# Reshaping an antibody interface with a streptococcal toxin

The starting design is an antibody Fv set against a Streptococcus RelE/ParE family toxin, from a type II toxin-antitoxin system.

Target: MEKYRVIISPKLIEQIKSIRDYVANVKLSPETAERLVTAIFDEIESLELFPERGFDADEKIGVKIDKNGRSSRGIIIQNGKYIVIYTVNQEEHIVEVAFLFSSKTDYAKLFR

Starting design: VH: QITLKESGPTLVKPTQTLTLTCTFSGFSLDDANVGASWIRQPPGKALEWLASIEFDDEKDYNPSLKSRLTVTKDTSKNQVVLTMTNMDPVDTATYYCARRKNNKIDYWGQGTLVTVSS VL: DIQMTQSPSSLSTSVGDRVTITCRASQDVENILAWYQQKPGKAPKLLIYDAKFLASGVASRFSGSGSGTDFTFTISSLQPEDVATYFCQQMWDGLITFGQGTKLEIK

Folding the sequences together gives this model.
Amino acid sequence: MEKYRVIISPKLIEQIKSIRDYVANVKLSPETAERLVTAIFDEIESLELFPERGFDADEKIGVKIDKNGRSSRGIIIQNGKYIVIYTVNQEEHIVEVAFLFSSKTDYAKLFR
Amino acid sequence: QITLKESGPTLVKPTQTLTLTCTFSGFSLDDANVGASWIRQPPGKALEWLASIEFDDEKDYNPSLKSRLTVTKDTSKNQVVLTMTNMDPVDTATYYCARRKNNKIDYWGQGTLVTVSS
Amino acid sequence: DIQMTQSPSSLSTSVGDRVTITCRASQDVENILAWYQQKPGKAPKLLIYDAKFLASGVASRFSGSGSGTDFTFTISSLQPEDVATYFCQQMWDGLITFGQGTKLEIK
């Protein structure tokens, strides 16, 4: 079974931190926010195995998402709440996770 | 063993508010990646989703019914509550609660028939 | 709001026949689509998830395929116990919509 190294971008970490702060301070509690952040990271880290399972994000959005021209893939996490966009380097066994968006936003316009 | 059980009134008069409770056993509503949904089915008709609530209290509602619906949870009781205002005879249906996990609905309650009539 | 359109609305066929039911989404739902079987007086039972994977304990005569907007559910050889109504369901964005159902009967 091939195991990939999952690399999470600093921008994505900031997005997760923003979600954590909202849940901890506005919505519920620090305890619930910590469980949510742990769950999000666990779902992202699951890409270390079988990262090709994700859908074709470039096709879904209609443009090449990665500015270096690599093919982008996506998965849905948290029961449809977030889309996670990443690239796979099969030769080096690396998954680079670039974005986390709310499924309910027009995130595609950020790339047009 | 995972079970879900709907409870509440089986007969409601028009204009009244319906309150249904779903009690969960075999897992906790605090479990990460777990949510609950309310779904109804009028006799002989299609399933219609009403509302969902996630472990982090994120809520979603059917847009056509949103003004009439409220979903809440009480994690200490392992319960989810649906409130639906201004009931009408067309709202007569079997009401189900169901578990959401991993982008699917994997467990359903047995349902409770709610009749709305004078 | 994602609409699910199911076809046919009813179907009558013989034991041993191949049954095909289709489902079309008004928007791209990728593979976040499920198929359910519902017998009279019972809650729905999950048969297929993520468009093509069999739920635990489900007979291998059931299968699903498709992605995006067009999905197909198949029973390879109809059995008497398969008389039921079948529904597709999506939850791509966390909101849930169901197909209107296909009532399957044996001639």

Numbering is sequential along each chain, rather than following an antibody scheme. The third heavy-chain loop hydrogen-bonds to the target around N79, while the first two reach target R35, Q78 and several lysines. The light chain meets target F55, K60 and I76. All structures and binding outcomes here are computed predictions, not measurements.

Each variant is built on the template, the best design so far.

## 1. Heavy-chain N103Y/light-chain M91S

Heavy-chain N103 hydrogen-bonds to target I76, N79 and G80, while light-chain M91 grazes the last two. The predicted effect of replacing both is strongly negative. No reliable binding arrangement emerges. The hydrogen-bond network may be disrupted, but neither substitution can be blamed alone.

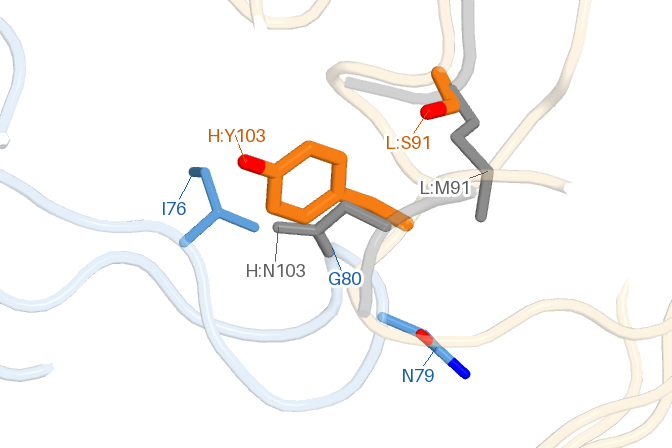
Heavy-chain N103Y/light-chain M91S near target I76, N79 and G80, with old side chains gray, new ones orange and target residues blue. In every panel, a dashed line is a polar contact in that particular model; a bond that most other predictions lack is treated as absent in the text.

## 2. Heavy-chain F55Y

Heavy-chain F55 rests against target R35 and L36. With tyrosine, predicted binding is weaker. The new residue hydrogen-bonds to target Q78, but the old packing disappears, as does the contact between heavy-chain D57 and target L28. The polar bond probably fails to repay that loss.

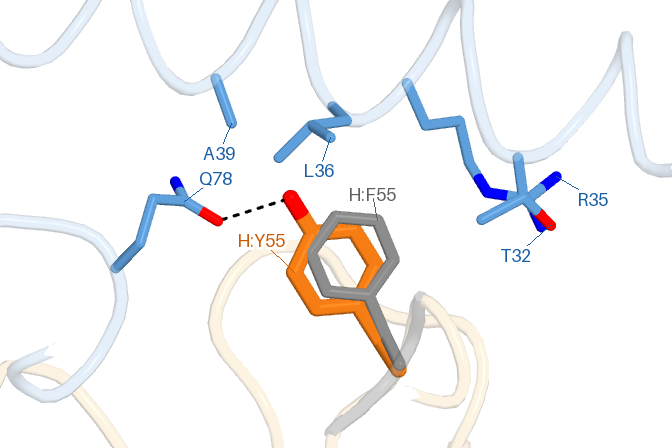
Heavy-chain F55Y near target R35, L36 and Q78.

## 3. Heavy-chain D56E/K101F

Heavy-chain D56 forms a salt bridge with target K81 and a backbone hydrogen bond to K27; heavy-chain K101 only brushes target N79. This variant scores far below the template. It has no dependable placement, so the contacts cannot show which substitution is responsible.

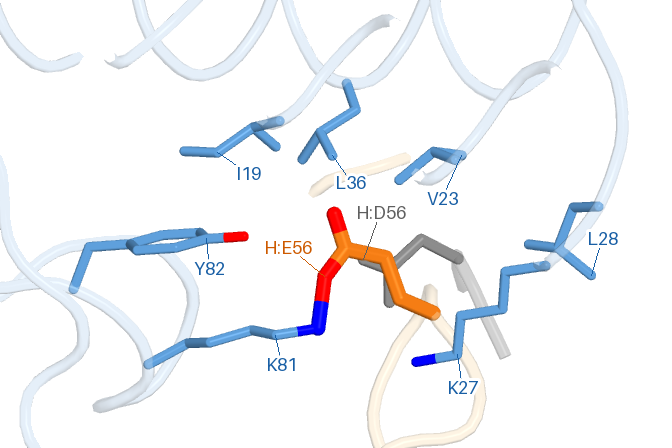
Heavy-chain D56E near target K27, L36 and K81.

## 4. Heavy-chain N33Y

Heavy-chain N33 hydrogen-bonds to target Q78. Tyrosine here is predicted to be helpful. It lies against target A39 and E43 and hydrogen-bonds to D42, suggesting that a ring with a polar tip suits this helix. Heavy-chain A32 gains a backbone bond to target Q78, and heavy-chain F55 reaches target T32. This variant becomes the template.

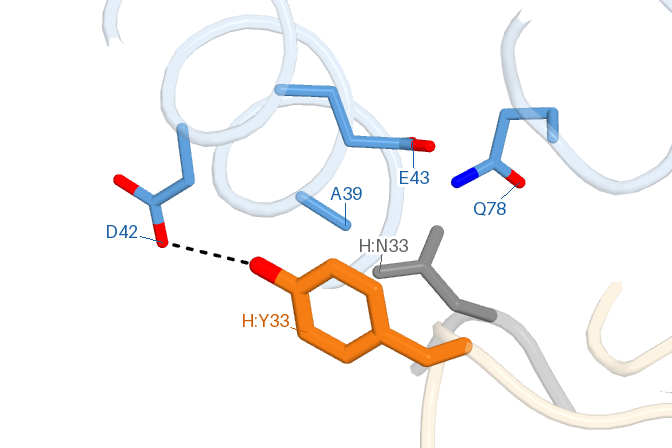
Heavy-chain N33Y near target A39, D42, E43 and Q78.

## 5. Light-chain E30I

Light-chain E30 touches target F55 and K60, forming a salt bridge with the lysine. Isoleucine is computed to be strongly unfavorable. It touches both residues but cannot pair with the charge. Although light-chain I32 gains target I76, light-chain W92 loses target F55 and heavy-chain A32 loses its bond to target Q78. In this template, the losses apparently dominate.

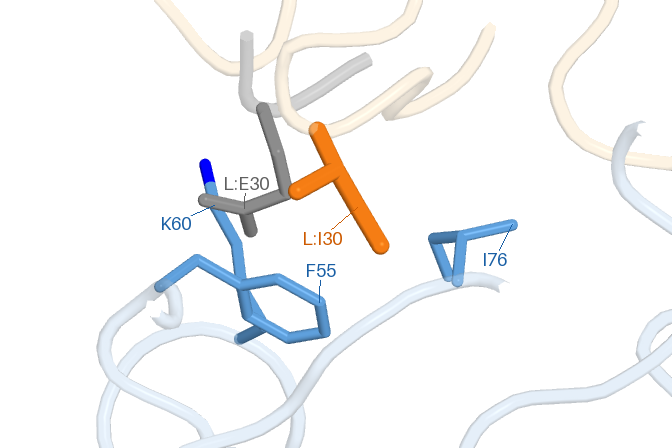
Light-chain E30I near target F55, K60 and I76.

## 6. Light-chain E30Q

Glutamine keeps the shape of the glutamate paired with target K60 but removes its charge. Predicted binding is much weaker. Only its contact with target F55 survives, and light-chain D28 also loses its bonds to K60. The loop's loosened hold on that lysine is a likely cause.

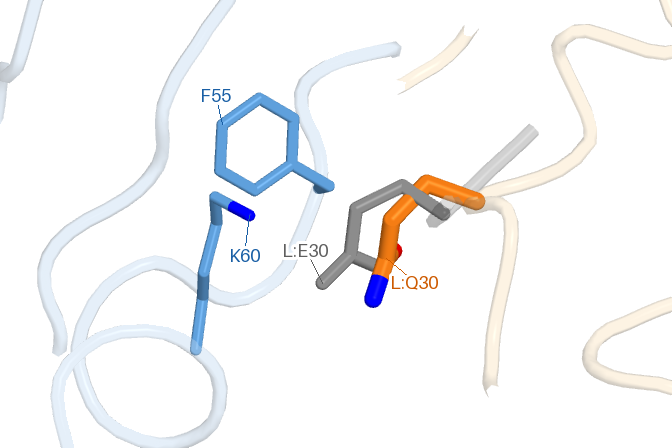
Light-chain E30Q near target F55 and K60.

## 7. Heavy-chain R100L

Heavy-chain R100 hydrogen-bonds to target N79 through both backbone and side chain. Leucine is predicted to be harmless, leaving the result about level. The backbone bond persists and light-chain I32 gains target I76, so the arginine side chain seems dispensable. The template stays unchanged.

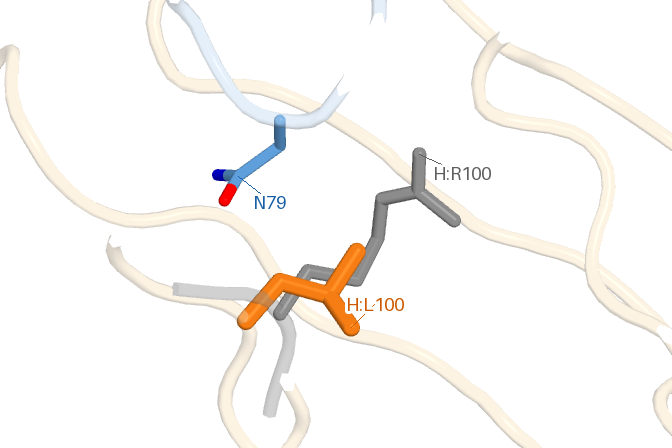
Heavy-chain R100L beside target N79.

## 8. Heavy-chain A32L

Heavy-chain A32 bonds to target Q78 through its backbone. The predicted effect of leucine is strongly negative. The antibody no longer settles convincingly on the target, perhaps because the loop, as it sits here, cannot accommodate the bulk.

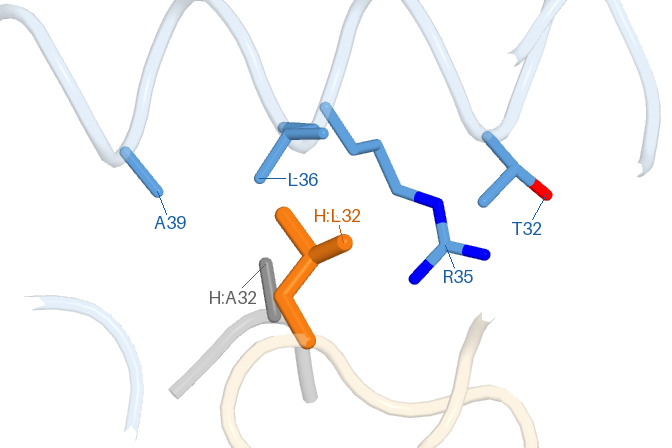
Heavy-chain A32L near target T32, R35, L36 and A39.

## 9. Light-chain I32L

Light-chain I32 has no consistent target contact. The leucine variant scores below the template. It reaches target I76, but light-chain M91 loses target N79, which may be a poor exchange.

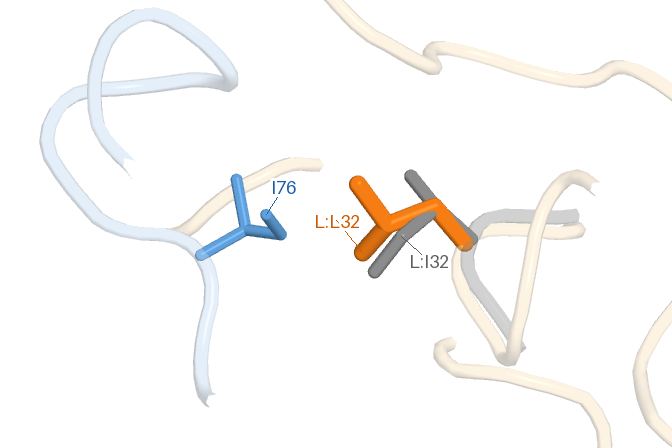
Light-chain I32L beside target I76.

## 10. Light-chain M91V

Light-chain M91 lies against target N79. Valine is predicted to be very harmful. No trustworthy complex results; a short, branched side chain may fill this space less well than flexible methionine.

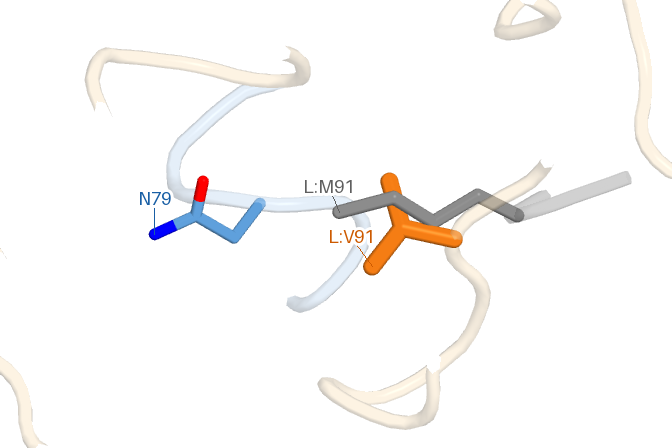
Light-chain M91V beside target N79.

## 11. Heavy-chain D56I

In this template, heavy-chain D56 touches target L36 and forms a salt bridge with K81. Isoleucine is computed to be unfavorable. It contacts target V23, L36 and K81, and heavy-chain Y33 adds packing against target D42. The broader contact probably does not make up for the lost charge pair.

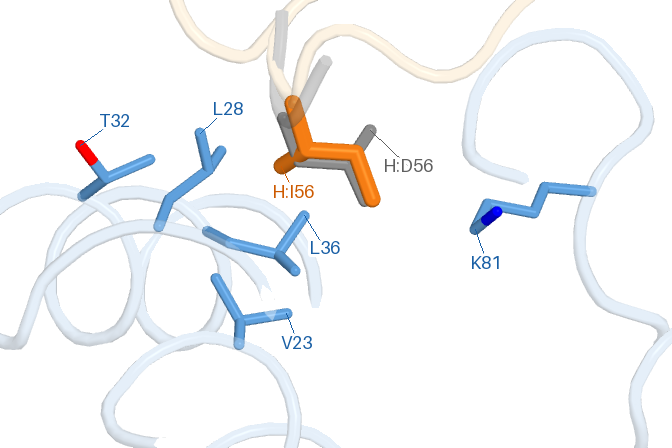
Heavy-chain D56I near target V23, L36 and K81.

## 12. Heavy-chain N102Q

Heavy-chain N102 makes a backbone hydrogen bond to target N79. With the longer glutamine, predicted binding is weaker. That bond remains, so the contacts do not explain the decline.

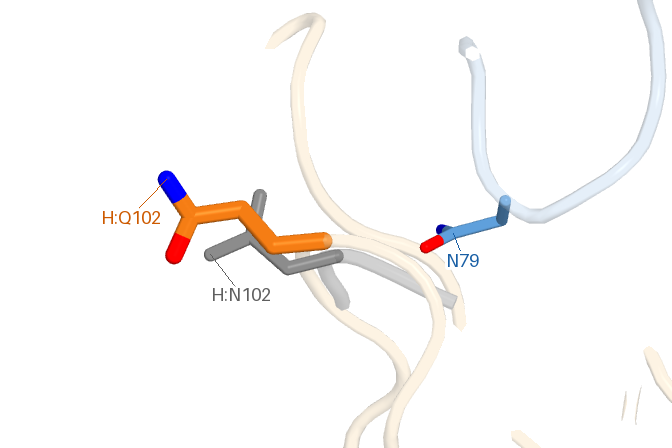
Heavy-chain N102Q beside target N79.

## 13. Heavy-chain Y33F

Heavy-chain Y33 covers target A39 and E43 and hydrogen-bonds to D42; phenylalanine removes just its hydroxyl. The variant scores far below the template. Its placement becomes uncertain, suggesting that the hydroxyl's bond to D42 helps anchor the ring.

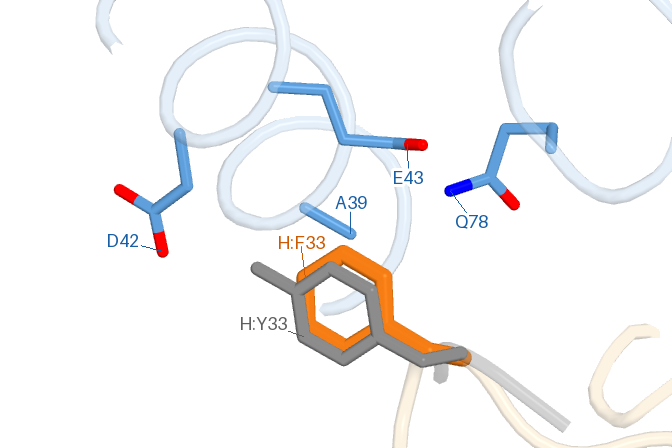
Heavy-chain Y33F near target A39, D42 and E43.

## 14. Heavy-chain R100L/light-chain E30I

This pair replaces the arginine bonded to target N79 and the glutamate paired with target K60. The predicted effect is positive, and both substitutions enter the template.

Light-chain I30 now nestles against target F55, K60 and I76, while heavy-chain L100 only skims target N79. Light-chain I32 and F53 gain target I76 and R53, respectively, and heavy-chain D60 forms a salt bridge with target K81. Heavy-chain A32, Y33 and F55 give up contacts with target Q78, E43 and T32, respectively.

Separately, R100L is neutral and E30I very harmful in the predictions, so the gain belongs to the combination. Removing the arginine may let the antibody shift until nonpolar light-chain contacts outweigh the lost salt bridge.

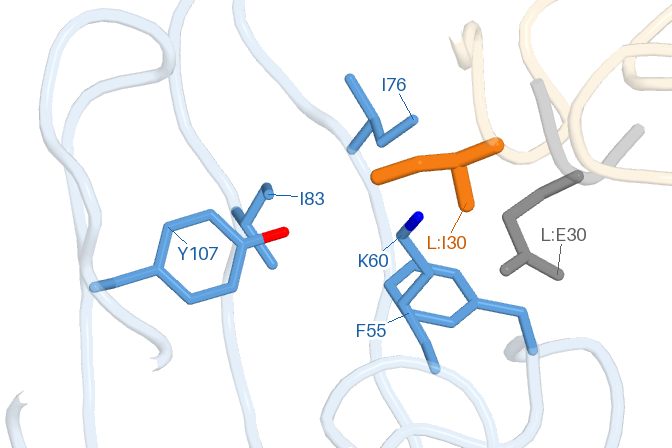
Light-chain E30I near target F55, K60, I76, I83 and Y107.

## 15. Heavy-chain A32L

Heavy-chain A32 now makes only glancing contact with target R35 and A39. Leucine is computed to be about neutral. It leans on target R35 and T38, suggesting that the rearranged interface has room for it but gains little. The template keeps alanine.

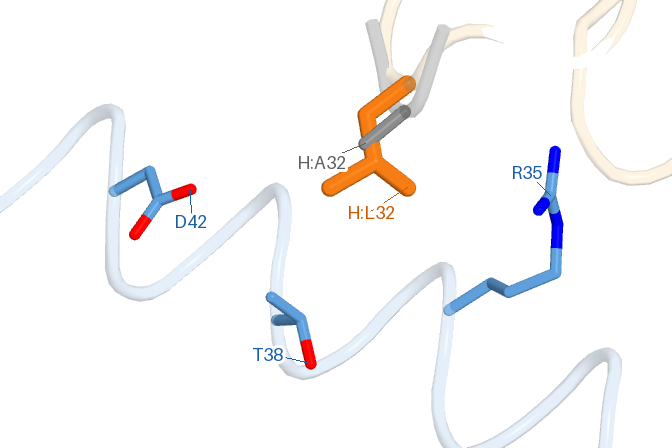
Heavy-chain A32L near target R35, T38 and D42.

## 16. Light-chain I32L

Light-chain I32 now touches target I76. With leucine, predicted binding is stronger. The I76 contact persists, and this time light-chain M91 keeps target N79, although heavy-chain D30 loses a backbone bond to target R35. Leucine's branching may fit the rearranged surface better, but the contacts alone do not explain the gain. The substitution is carried forward.

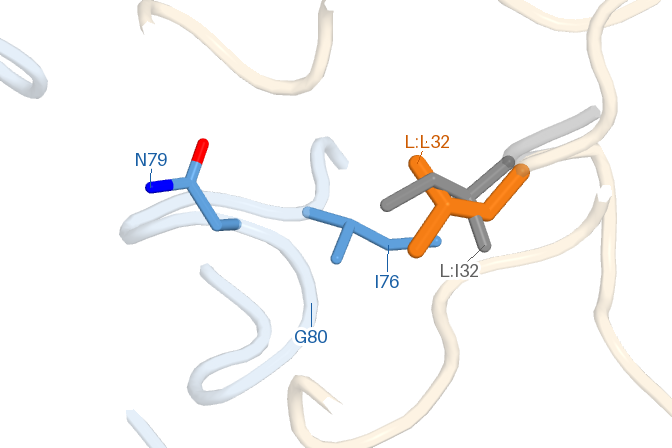
Light-chain I32L near target I76, N79 and G80.

## 17. Light-chain M91V

Light-chain M91 still rests against target N79. The valine variant scores below the template. It keeps that contact, and the heavy chain gains contacts with target R35, E43 and G80. However, light-chain F53 loses target R53 and light-chain D93 loses its bond to target S103. Methionine, which stays, may help position the wider light-chain surface.

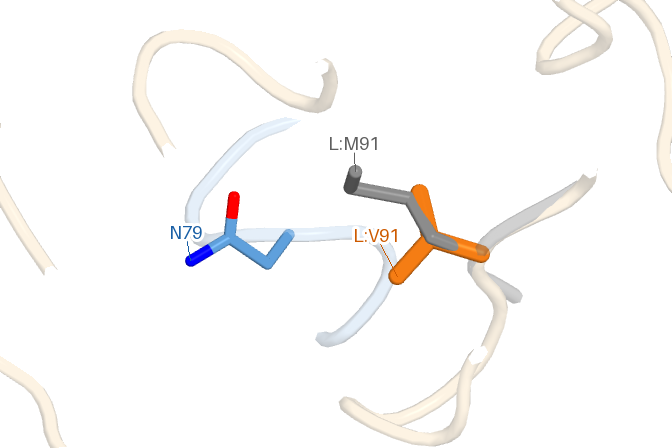
Light-chain M91V beside target N79.

## What this target wants from a binder

The best design is variant 16, carrying heavy-chain N33Y/R100L and light-chain E30I/I32L. Its predicted binding is much stronger than the starting design's, with a confidently modelled interface.

Final design: VH: QITLKESGPTLVKPTQTLTLTCTFSGFSLDDAYVGASWIRQPPGKALEWLASIEFDDEKDYNPSLKSRLTVTKDTSKNQVVLTMTNMDPVDTATYYCARLKNNKIDYWGQGTLVTVSS VL: DIQMTQSPSSLSTSVGDRVTITCRASQDVINLLAWYQQKPGKAPKLLIYDAKFLASGVASRFSGSGSGTDFTFTISSLQPEDVATYFCQQMWDGLITFGQGTKLEIK

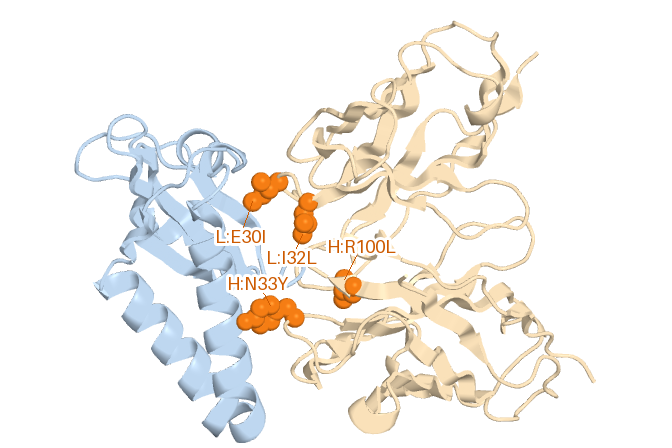
The final complex, with the target pale blue, the binder pale orange and side chains that differ from the start as orange spheres.

Along the target helix bearing R35, A39 and D42, the predictions favor specific aromatics: tyrosine at heavy-chain 33, which can bond to D42, and phenylalanine at heavy-chain 55. Exchanging either for the other is predicted to be harmful.

Around target F55 and I76, they favor nonpolar light-chain I30 and L32 alongside W92, but only in the setting that includes heavy-chain L100. Either light-chain substitution without its partners is computed to be unfavorable.

At target N79, the modelled interface relies on hydrogen bonds from heavy-chain E54 and N103 and the light-chain G94 backbone. The predictions argue against shortening light-chain M91 or lengthening heavy-chain N102.

Acidic residues meet the target's lysines: heavy-chain E58 pairs with K27 and K81, heavy-chain D60 with K81, light-chain D28 with K60 and light-chain D93 with K104, though none of these is tested by substitution. Aspartate is also favored over isoleucine at heavy-chain 56, where extra nonpolar contact alone does not improve predicted binding.